Designing an antibody Fv against a Chitinophaga DUF4890 protein

The target is a DUF4890 domain-containing protein from Chitinophaga.

Target sequence: MVLKTKTRPAFLAAFLMLITFAASAQNKAILKDSTPEQLAKMQTEWMQEKLGLSTTQTAQVYDVNLQYARKNAPLLQSTAGKRSRFKKLKALQEEKLAALGKILDADQYKNYEALRKQMLNSIKESRK

Starting Fv, with VH and VL each numbered sequentially: VH: QVQLVESGGGVVQPGGSLRLSCAASGFTFRDSHLHWVRQVPGKGLEWVAIILGRTGKIYYADSVQGRFTISRDNSKKTLFLRMNSLRAEDTAVYYCAKALEGILAIAYWGQGTLVTVSS VL: DIQMTQSPSTLSASVGDRVTITCRASQGVRNELAWYQQKPGKAPKLLIYKASSLQSGVPSRFSGSGSGTEFTLTITSLQPEDFATYYCQQNYDGGTFGQGTKVEIK

Predicted starting complex, target first:
């Protein structure tokens, strides 16, 4: 998903809220205070509920969510330029989606992408 | 070397409560998927509960849902099964079990602890 | 709970025989199926996981096949140590076991 260059700083924060399925300032504060393990657990529980994960898929999805929450963490704390950090976070997200594609079936993966898009649209509408 | 040692079994009246413990060693406890499985002497295996490593997500067999609670204490490397509203059909040997790394198939079993529900 | 039905419940066989045990799930479980061997007074031993993967240390005469709702455990040349009770277990939703198949000497 590509946004206009003017919104790149706000896009990073919104992107993280989208990943954790958060839409409010309270959820944004929880994101700042959460460990990678807490974020991975929250996202996995959401995915289990929305996608109907099997017992084995739930374990595997958690490991992927944790791996990428840990990889994202230093980029969020970096003082590097915002464009550079966004590129790296986007690349990590693409890697994560590929890893999830090996775990989720085609319908689950399609539903996952649709739910992410729906949440982004909901965030845009709430700002009007 | 993986070791699993159950304790807390005994005789209890119908409607009573009991807590089973499973002391674990020889593996990364908090990362491991753990099971309670029971077996009536001379009968087949029956799944009771699963707790996933790391996530802590829990699954119960229909026969125990709402009456039994699985939990773990990672600092003590101990798995628990709290059993409430016990019935005669809950009489069995209860096994603590550990899955293979990365999957849910069970590779390691404890010795079992006998729970007898009778008046 | 997903019900797992094994057949036969009891099977009589001779050393050297080819033995086939089936396991049917009440709904699809993909390849999330394991097979166990249990002898009296002993804990079960894992034979097969993910429907067809042989556990380390298990003889190659054991094999598993199937996916979805129907699965088979095959022993291609039964040995004296193979007389035991065999269980399937699904891990797609929870961990339900089949009722068991006892393989007895003929």
């Amino acid at each position: 998903m590509v946004l206009k260059t003017k919104t790149r700083p706000a896009f990073l924060a919104a992107f993280l809220m989208l990943i954790t399925f958060a839409a409010s300032a309270q959820n944004k504060a929880i994101l700042k205070d959460s460990t990678p393990e807490q974020l991975a657990k929250m996202q996995t529980e959401w995915m289990q509920e929305k996608l109907g994960l099997s017992t084995t898929q739930t374990a595997q999805v958690y490991d992927v969510n944790l791996q990428y929450a840990r990889k994202n963490a230093p980029l969020l704390q970096s003082t590097a330029g915002k464009r550079s950090r966004f590129k790296k976070l986007k690349a990590l997200q693409e890697e994560k989606l590929a890893a999830l594609g090996k775990i989720l079936d085609a319908d689950q993966y399609k539903n996952y992408e649709a739910l992410r898009k729906q949440m982004l649209n909901s965030i845009k509408e709430s700002r009007k | 070397q993986v070791q699993l040692v159950e304790s807390g079994g005994g005789v209890v009246q119908p409607g009573g409560s009991l807590r089973l413990s499973c002391a674990a060693s020889g593996f990364t406890f908090r990362d491991s998927h753990l099971h309670w499985v029971r077996q009536v002497p001379g009968k087949g295996l029956e799944w009771v509960a699963i707790i996933l490593g790391r996530t802590g997500k829990i699954y119960y067999a229909d026969s125990v849902q709402g009456r039994f609670t699985i939990s773990r204490d990672n600092s003590k490397k101990t798995l628990f099964l709290r059993m409430n509203s016990l019935r005669a059909e809950d009489t069995a040997v209860y096994y603590c079990a550990k899955a293979l790394e990365g999957i849910l198939a069970i590779a390691y079993w404890g010795q079992g602890t006998l729970v007898t529900v009778s008046s | 709970d997903i019900q797992m039905t094994q057949s036969p419940s009891t099977l009589s066989a001779s050393v050297g025989d080819r033995v086939t045990i089936t396991c049917r799930a009440s709904q699809g479980v993909r390849n999330e199926l394991a097979w166990y061997q249990q002898k009296p007074g002993k804990a079960p031993k894992l034979l097969i996981y993910k429907a067809s993967s042989l556990q380390s240390g298990v003889p190659s005469r054991f094999s598993g096949s199937g996916s979805g709702t129907e699965f088979t455990l095959t022993i291609t040349s039964l040995q004296p140590e193979d007389f035991a009770t065999y269980y399937c277990q699904q891990n797609y939703d929870g961990g339900t076991f089949g009722q068991g198949t006892k393989v007895e000497i003929k």

All structures here are computed, and the effect of each mutation is inferred from those predictions rather than measured.

1. In the starting design, our first reference, VL R30 in CDR-L1 lies against the target's loop residue D105 and forms a salt bridge with it. If VL R30I were the only difference from the reference, would predicted binding remain the same? Result: No, it would decrease. The variant cannot be placed on the target with any certainty, so its contacts are unknown. Isoleucine has no charge to offer an aspartate, which makes the missing salt bridge the likely cause. R30 stays.

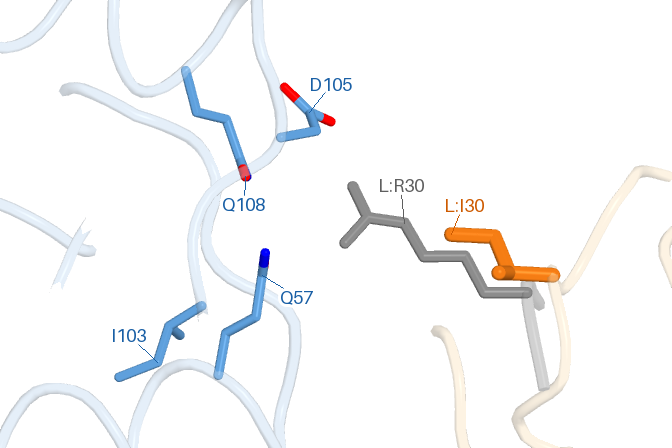
VL R30I laid onto the reference pose near target Q57, I103, D105 and Q108, with the old side chain gray, the new one orange and target residues blue. In every panel, a dashed line is a polar contact in that particular model; the text goes by what most predictions agree on, which may be fewer bonds.

2. VH L52 in CDR-H2 rests on the target's helical residues T58 and A59. If we make VH L52T, do we lose predicted affinity? Result: Yes, it falls. No reliable binding arrangement emerges. Threonine is shorter and more polar than leucine, and probably covers the methyl groups of this patch less well. The reference is unchanged.

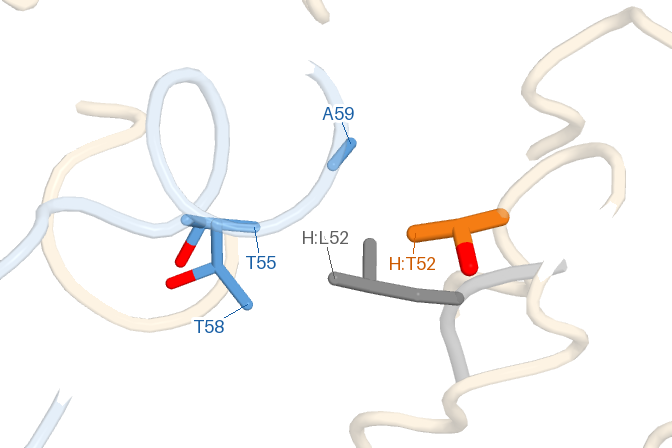
VH L52T beside target T55, T58 and A59.

3. Consider the same leucine, still resting on target T58 and A59. Does VH L52D cost us anything in predicted binding? Result: Yes, binding weakens, and the placement is again uncertain. Aspartate branches like leucine but carries a charge, which is costly to bury without a partner. Both substitutions suggest that this position needs a sizeable nonpolar side chain, and L52 remains.

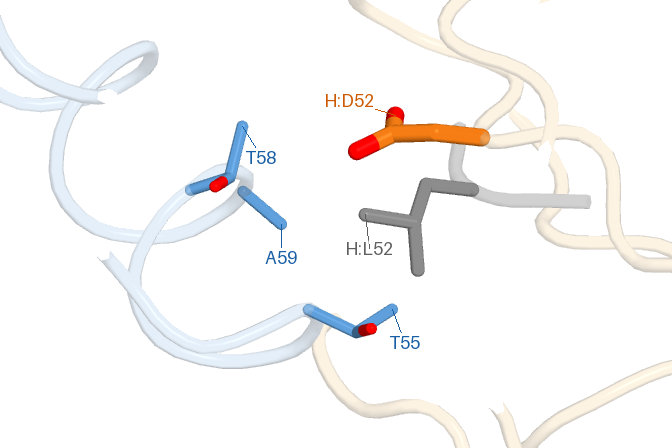
VH L52D beside target T55, T58 and A59.

4. VH T55 in CDR-H2 contacts target Y62, while VH L104 in CDR-H3 sits against target T55 and T56. Are VH T55I and VH L104Q together expected to increase affinity? Result: Yes, a large increase is expected. VH I55 keeps the Y62 contact and also reaches target T44, and VH Q104 keeps both threonine contacts while adding a hydrogen bond to T56. Nearby, VH L52 trades target A59 for target T55, and VH R54 loses its salt bridge to target D63. Either broader nonpolar contact or the new hydrogen bond could be responsible, since this variant cannot separate them. It becomes the reference.

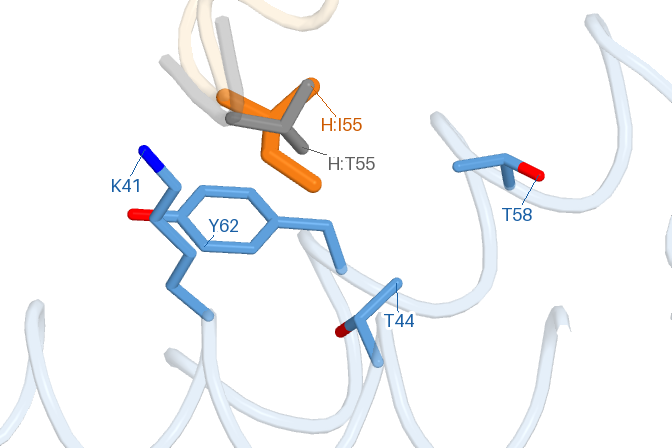
VH T55I among target K41, T44, T58 and Y62.

5. VH Q104 now touches target T55 and T56 and hydrogen-bonds to the latter. If the reversion VH Q104L were the only difference from the reference, would predicted binding remain the same? Result: No, it would increase. Leucine touches both threonines without the hydrogen bond, while VH L52 regains target A59 and VH R54 regains its salt bridge to D63. A nonpolar side chain seems to seat better here than a polar one. This new reference differs from the start only by VH T55I, so that mutation accounts for the earlier gain, probably because isoleucine spans target T44 and the Y62 ring better than threonine can.

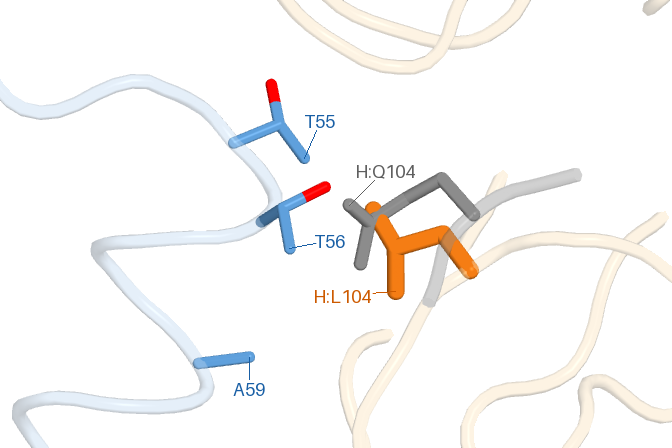
VH Q104L beside target T55, T56 and A59.

6. VH I58 lies in CDR-H2 but makes no consistent contact with the target. If we make VH I58E, do we lose predicted affinity? Result: No, it stays about the same. Glutamate does not engage the target either, which probably explains why so different a side chain matters so little. The reference keeps I58.

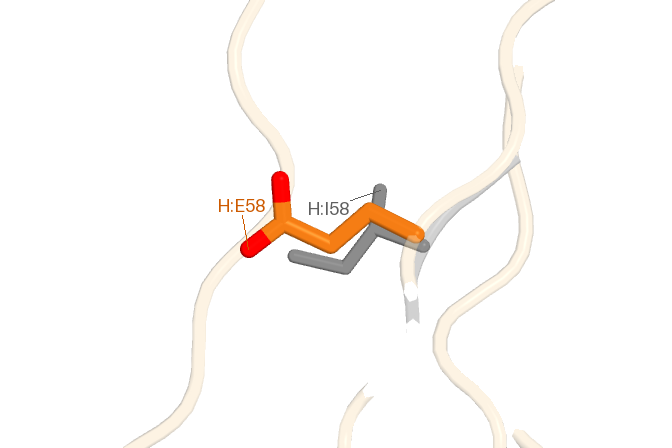
VH I58E, with no target residue close enough to be drawn.

7. In the current reference, VL R30 forms its salt bridge with target D105 and a hydrogen bond to Q57. VL Y92 in CDR-L3 leans on target S54 and uses its backbone to hydrogen-bond with target T55. Do VL R30Y and VL Y92F together cost us anything in predicted binding? Result: Yes, a great deal. VL Y30 offers D105 a neutral hydrogen bond in place of the salt bridge and lets go of Q57. VL F92 still touches S54 and bonds through its backbone to S54 and T55, while VH G102 loses a backbone hydrogen bond to target Q60. Given the R30I outcome, the lost charge is a reasonable suspect, but neither mutation is isolated. Both are dropped.

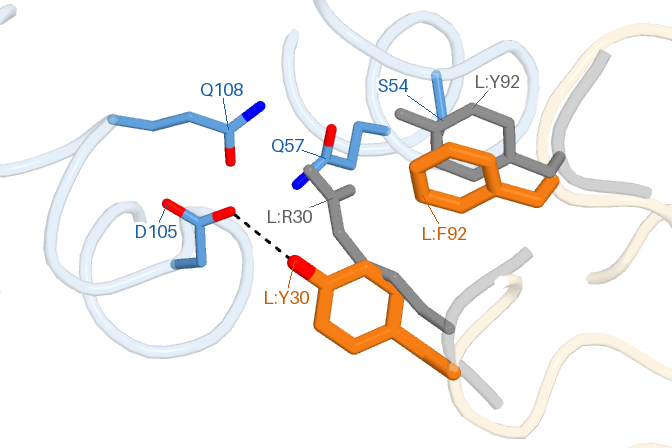
VL R30Y and VL Y92F near target S54, Q57, D105 and Q108.

8. Return to VL Y92, with its contact on target S54 and its backbone bonds to target T55. Is VL Y92A expected to increase affinity? Result: Yes, an increase is expected. Alanine gives up the S54 contact but retains the backbone bonds. Its neighbour VL N91 gains a backbone-to-backbone hydrogen bond with target T56, although VL R30 loses its bond to Q57. Removing the bulky ring may let the CDR-L3 backbone settle more closely against the helix. Y92A joins VH T55I in the reference.

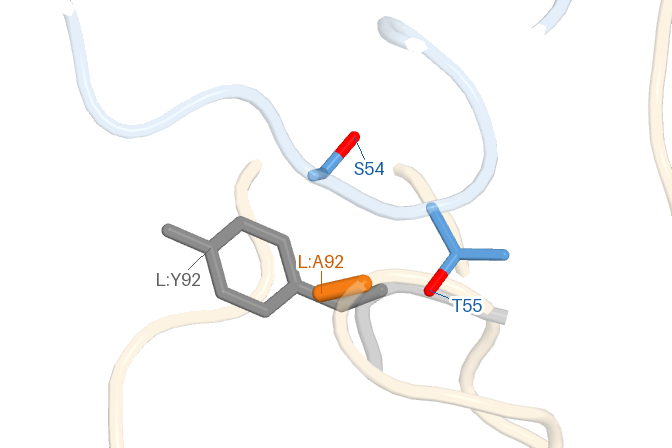
VL Y92A beside target S54 and T55.

9. VL N91 engages target T56 through backbone hydrogen bonds. If VL N91M were the only difference from the reference, would predicted binding remain the same? Result: Yes, it would be about the same. Methionine preserves those bonds, though VL E32 loses its own hydrogen bond to T56. A contact made by the main chain can plausibly survive a change of side chain. N91 is retained.

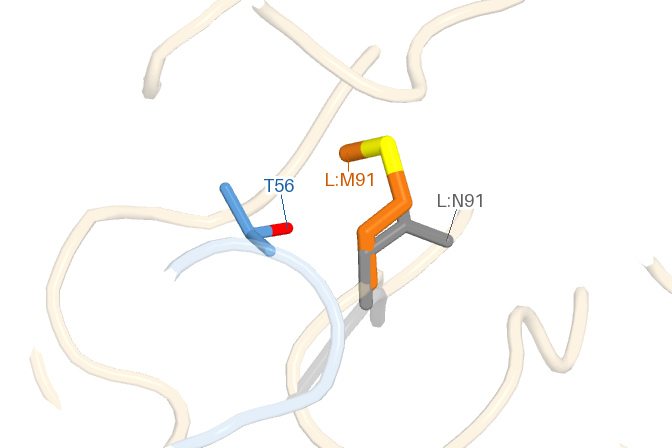
VL N91M beside target T56.

10. VH Y59 in CDR-H2 lies against target T55 and hydrogen-bonds to target Q48, whereas VL D93 in CDR-L3 only grazes target T55. If we make VH Y59F and VL D93N, do we lose predicted affinity? Result: Yes, it falls. VH F59 keeps the T55 contact but has no hydroxyl for Q48, and VL N93 is as marginal as the aspartate was. The missing hydrogen bond is the more evident explanation, though removing the charge at VL 93 could also contribute. Neither mutation is kept.

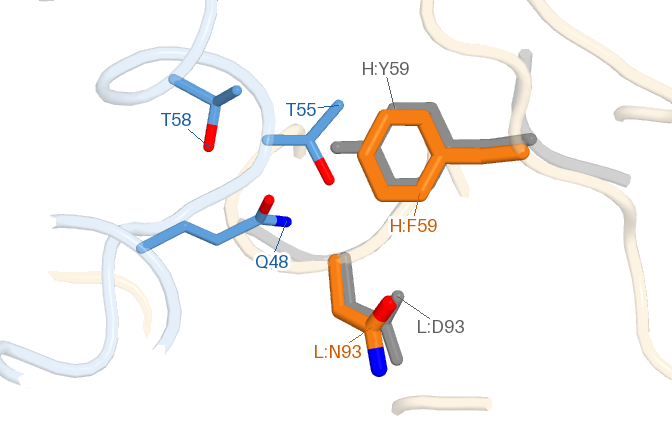
VH Y59F and VL D93N near target Q48, T55 and T58.

11. VH I103 in CDR-H3 only brushes target Q60. Does VH I103H cost us anything in predicted binding? Result: No appreciable cost; binding holds. Histidine touches Q60 just as lightly. Elsewhere VH K57 gains a salt bridge to target E45, and VL E32 loses its hydrogen bond to T56. The position seems too peripheral for this swap to matter, and the reference stands.

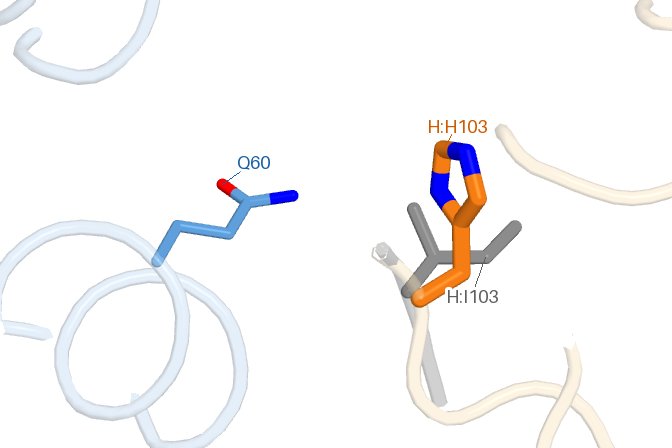
VH I103H beside target Q60.

12. VH R54 in CDR-H2 lies along target Y62 and forms a salt bridge with D63. Is VH R54K expected to increase affinity? Result: No; essentially no change is expected. Lysine keeps both interactions, while VH L52 slips off target T55 and VL E32 loses its bond to T56. Either basic residue can apparently lay a long chain against the ring and present a positive tip to the aspartate. R54 stays.

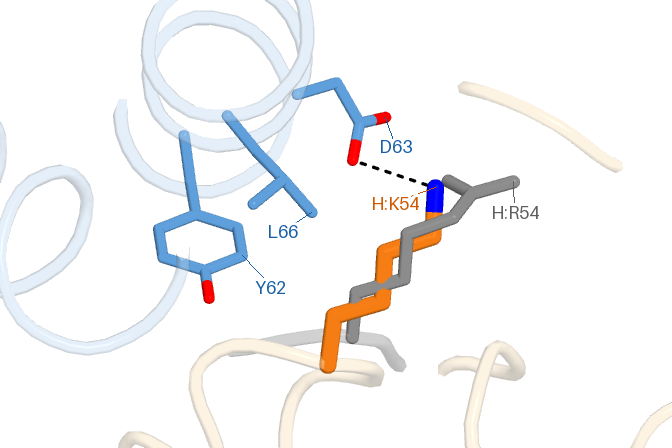
VH R54K beside target Y62, D63 and L66.

13. VL R30 still pairs with target D105, and VL G94 in CDR-L3 makes a backbone hydrogen bond to target T55. If VL R30L and VL G94T were the only differences from the reference, would predicted binding remain the same? Result: No, it would decrease sharply. The predicted placement is too doubtful for contacts to be read. Leucine cannot form the salt bridge, and a branched threonine might crowd the loop or deny it a shape open to glycine. We cannot divide the loss between them, and both are discarded.

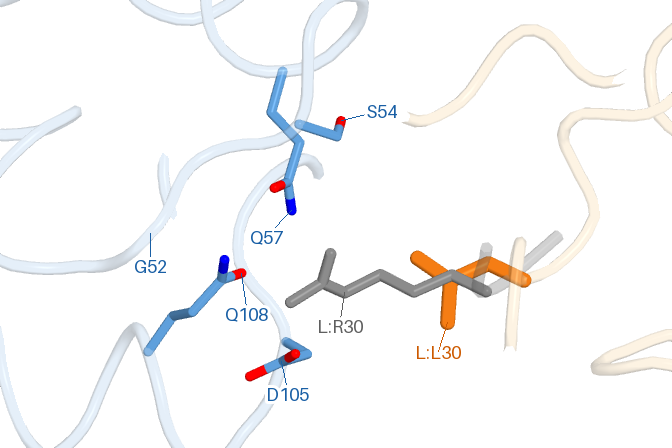
VL R30L near target G52, S54, Q57, D105 and Q108.

14. VH G102 in CDR-H3 hydrogen-bonds to target Q60 through its backbone. If we make VH G102Y, do we lose predicted affinity? Result: No, it is roughly unchanged. The backbone bond persists and the ring adds no contact, so it probably points away from the target. The reference keeps G102.

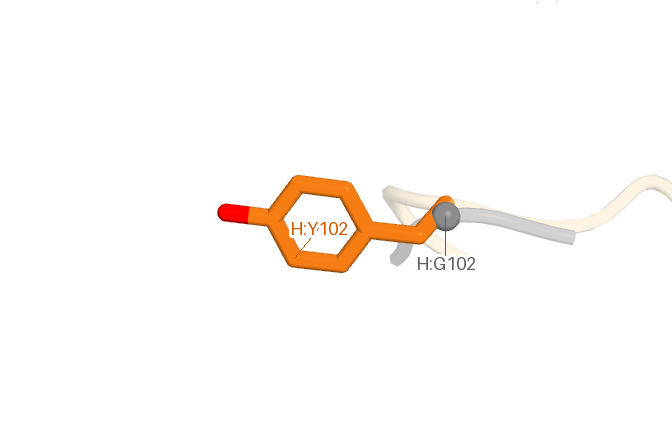
VH G102Y, with no target residue close enough to be drawn.

The best design overall is the reference from variant 8, carrying VH T55I and VL Y92A. It is predicted to bind far better than the start, and its interface is modelled with confidence.

Final sequence: VH: QVQLVESGGGVVQPGGSLRLSCAASGFTFRDSHLHWVRQVPGKGLEWVAIILGRIGKIYYADSVQGRFTISRDNSKKTLFLRMNSLRAEDTAVYYCAKALEGILAIAYWGQGTLVTVSS VL: DIQMTQSPSTLSASVGDRVTITCRASQGVRNELAWYQQKPGKAPKLLIYKASSLQSGVPSRFSGSGSGTEFTLTITSLQPEDFATYYCQQNADGGTFGQGTKVEIK

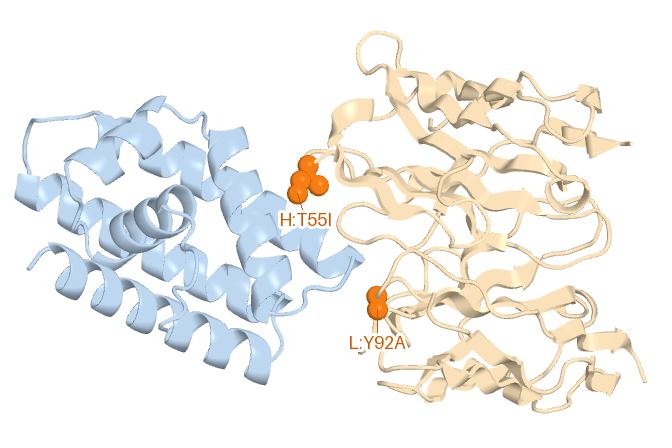
The final complex, with the target pale blue, the binder pale orange and the side chains that differ from the start shown as orange spheres.

What does this target want from a binder? The predictions favor nonpolar side chains against its helical face: isoleucine at VH 55 for target T44 and Y62, leucine at VH 52 for target T55 and A59, and leucine at VH 104 for target T55 and T56. They favor a small residue at VL 92, with the backbone of VL 91, 92 and 94 hydrogen-bonding to target T55 and T56.

Around this core, they favor arginine at VL 30 for target D105 and accept arginine or lysine at VH 54 for target Y62 and D63. With less certainty, because these positions changed only in paired mutations, they favor tyrosine at VH 59 for target Q48 and glycine at VL 94.

VH 58, 102 and 103 and VL 91 each tolerate the one substitution tried, without predicted gain. The changes to avoid are short polar or acidic residues at VH 52, glutamine at VH 104 and neutral replacements for VL R30, since every variant lacking that arginine is predicted to bind more weakly.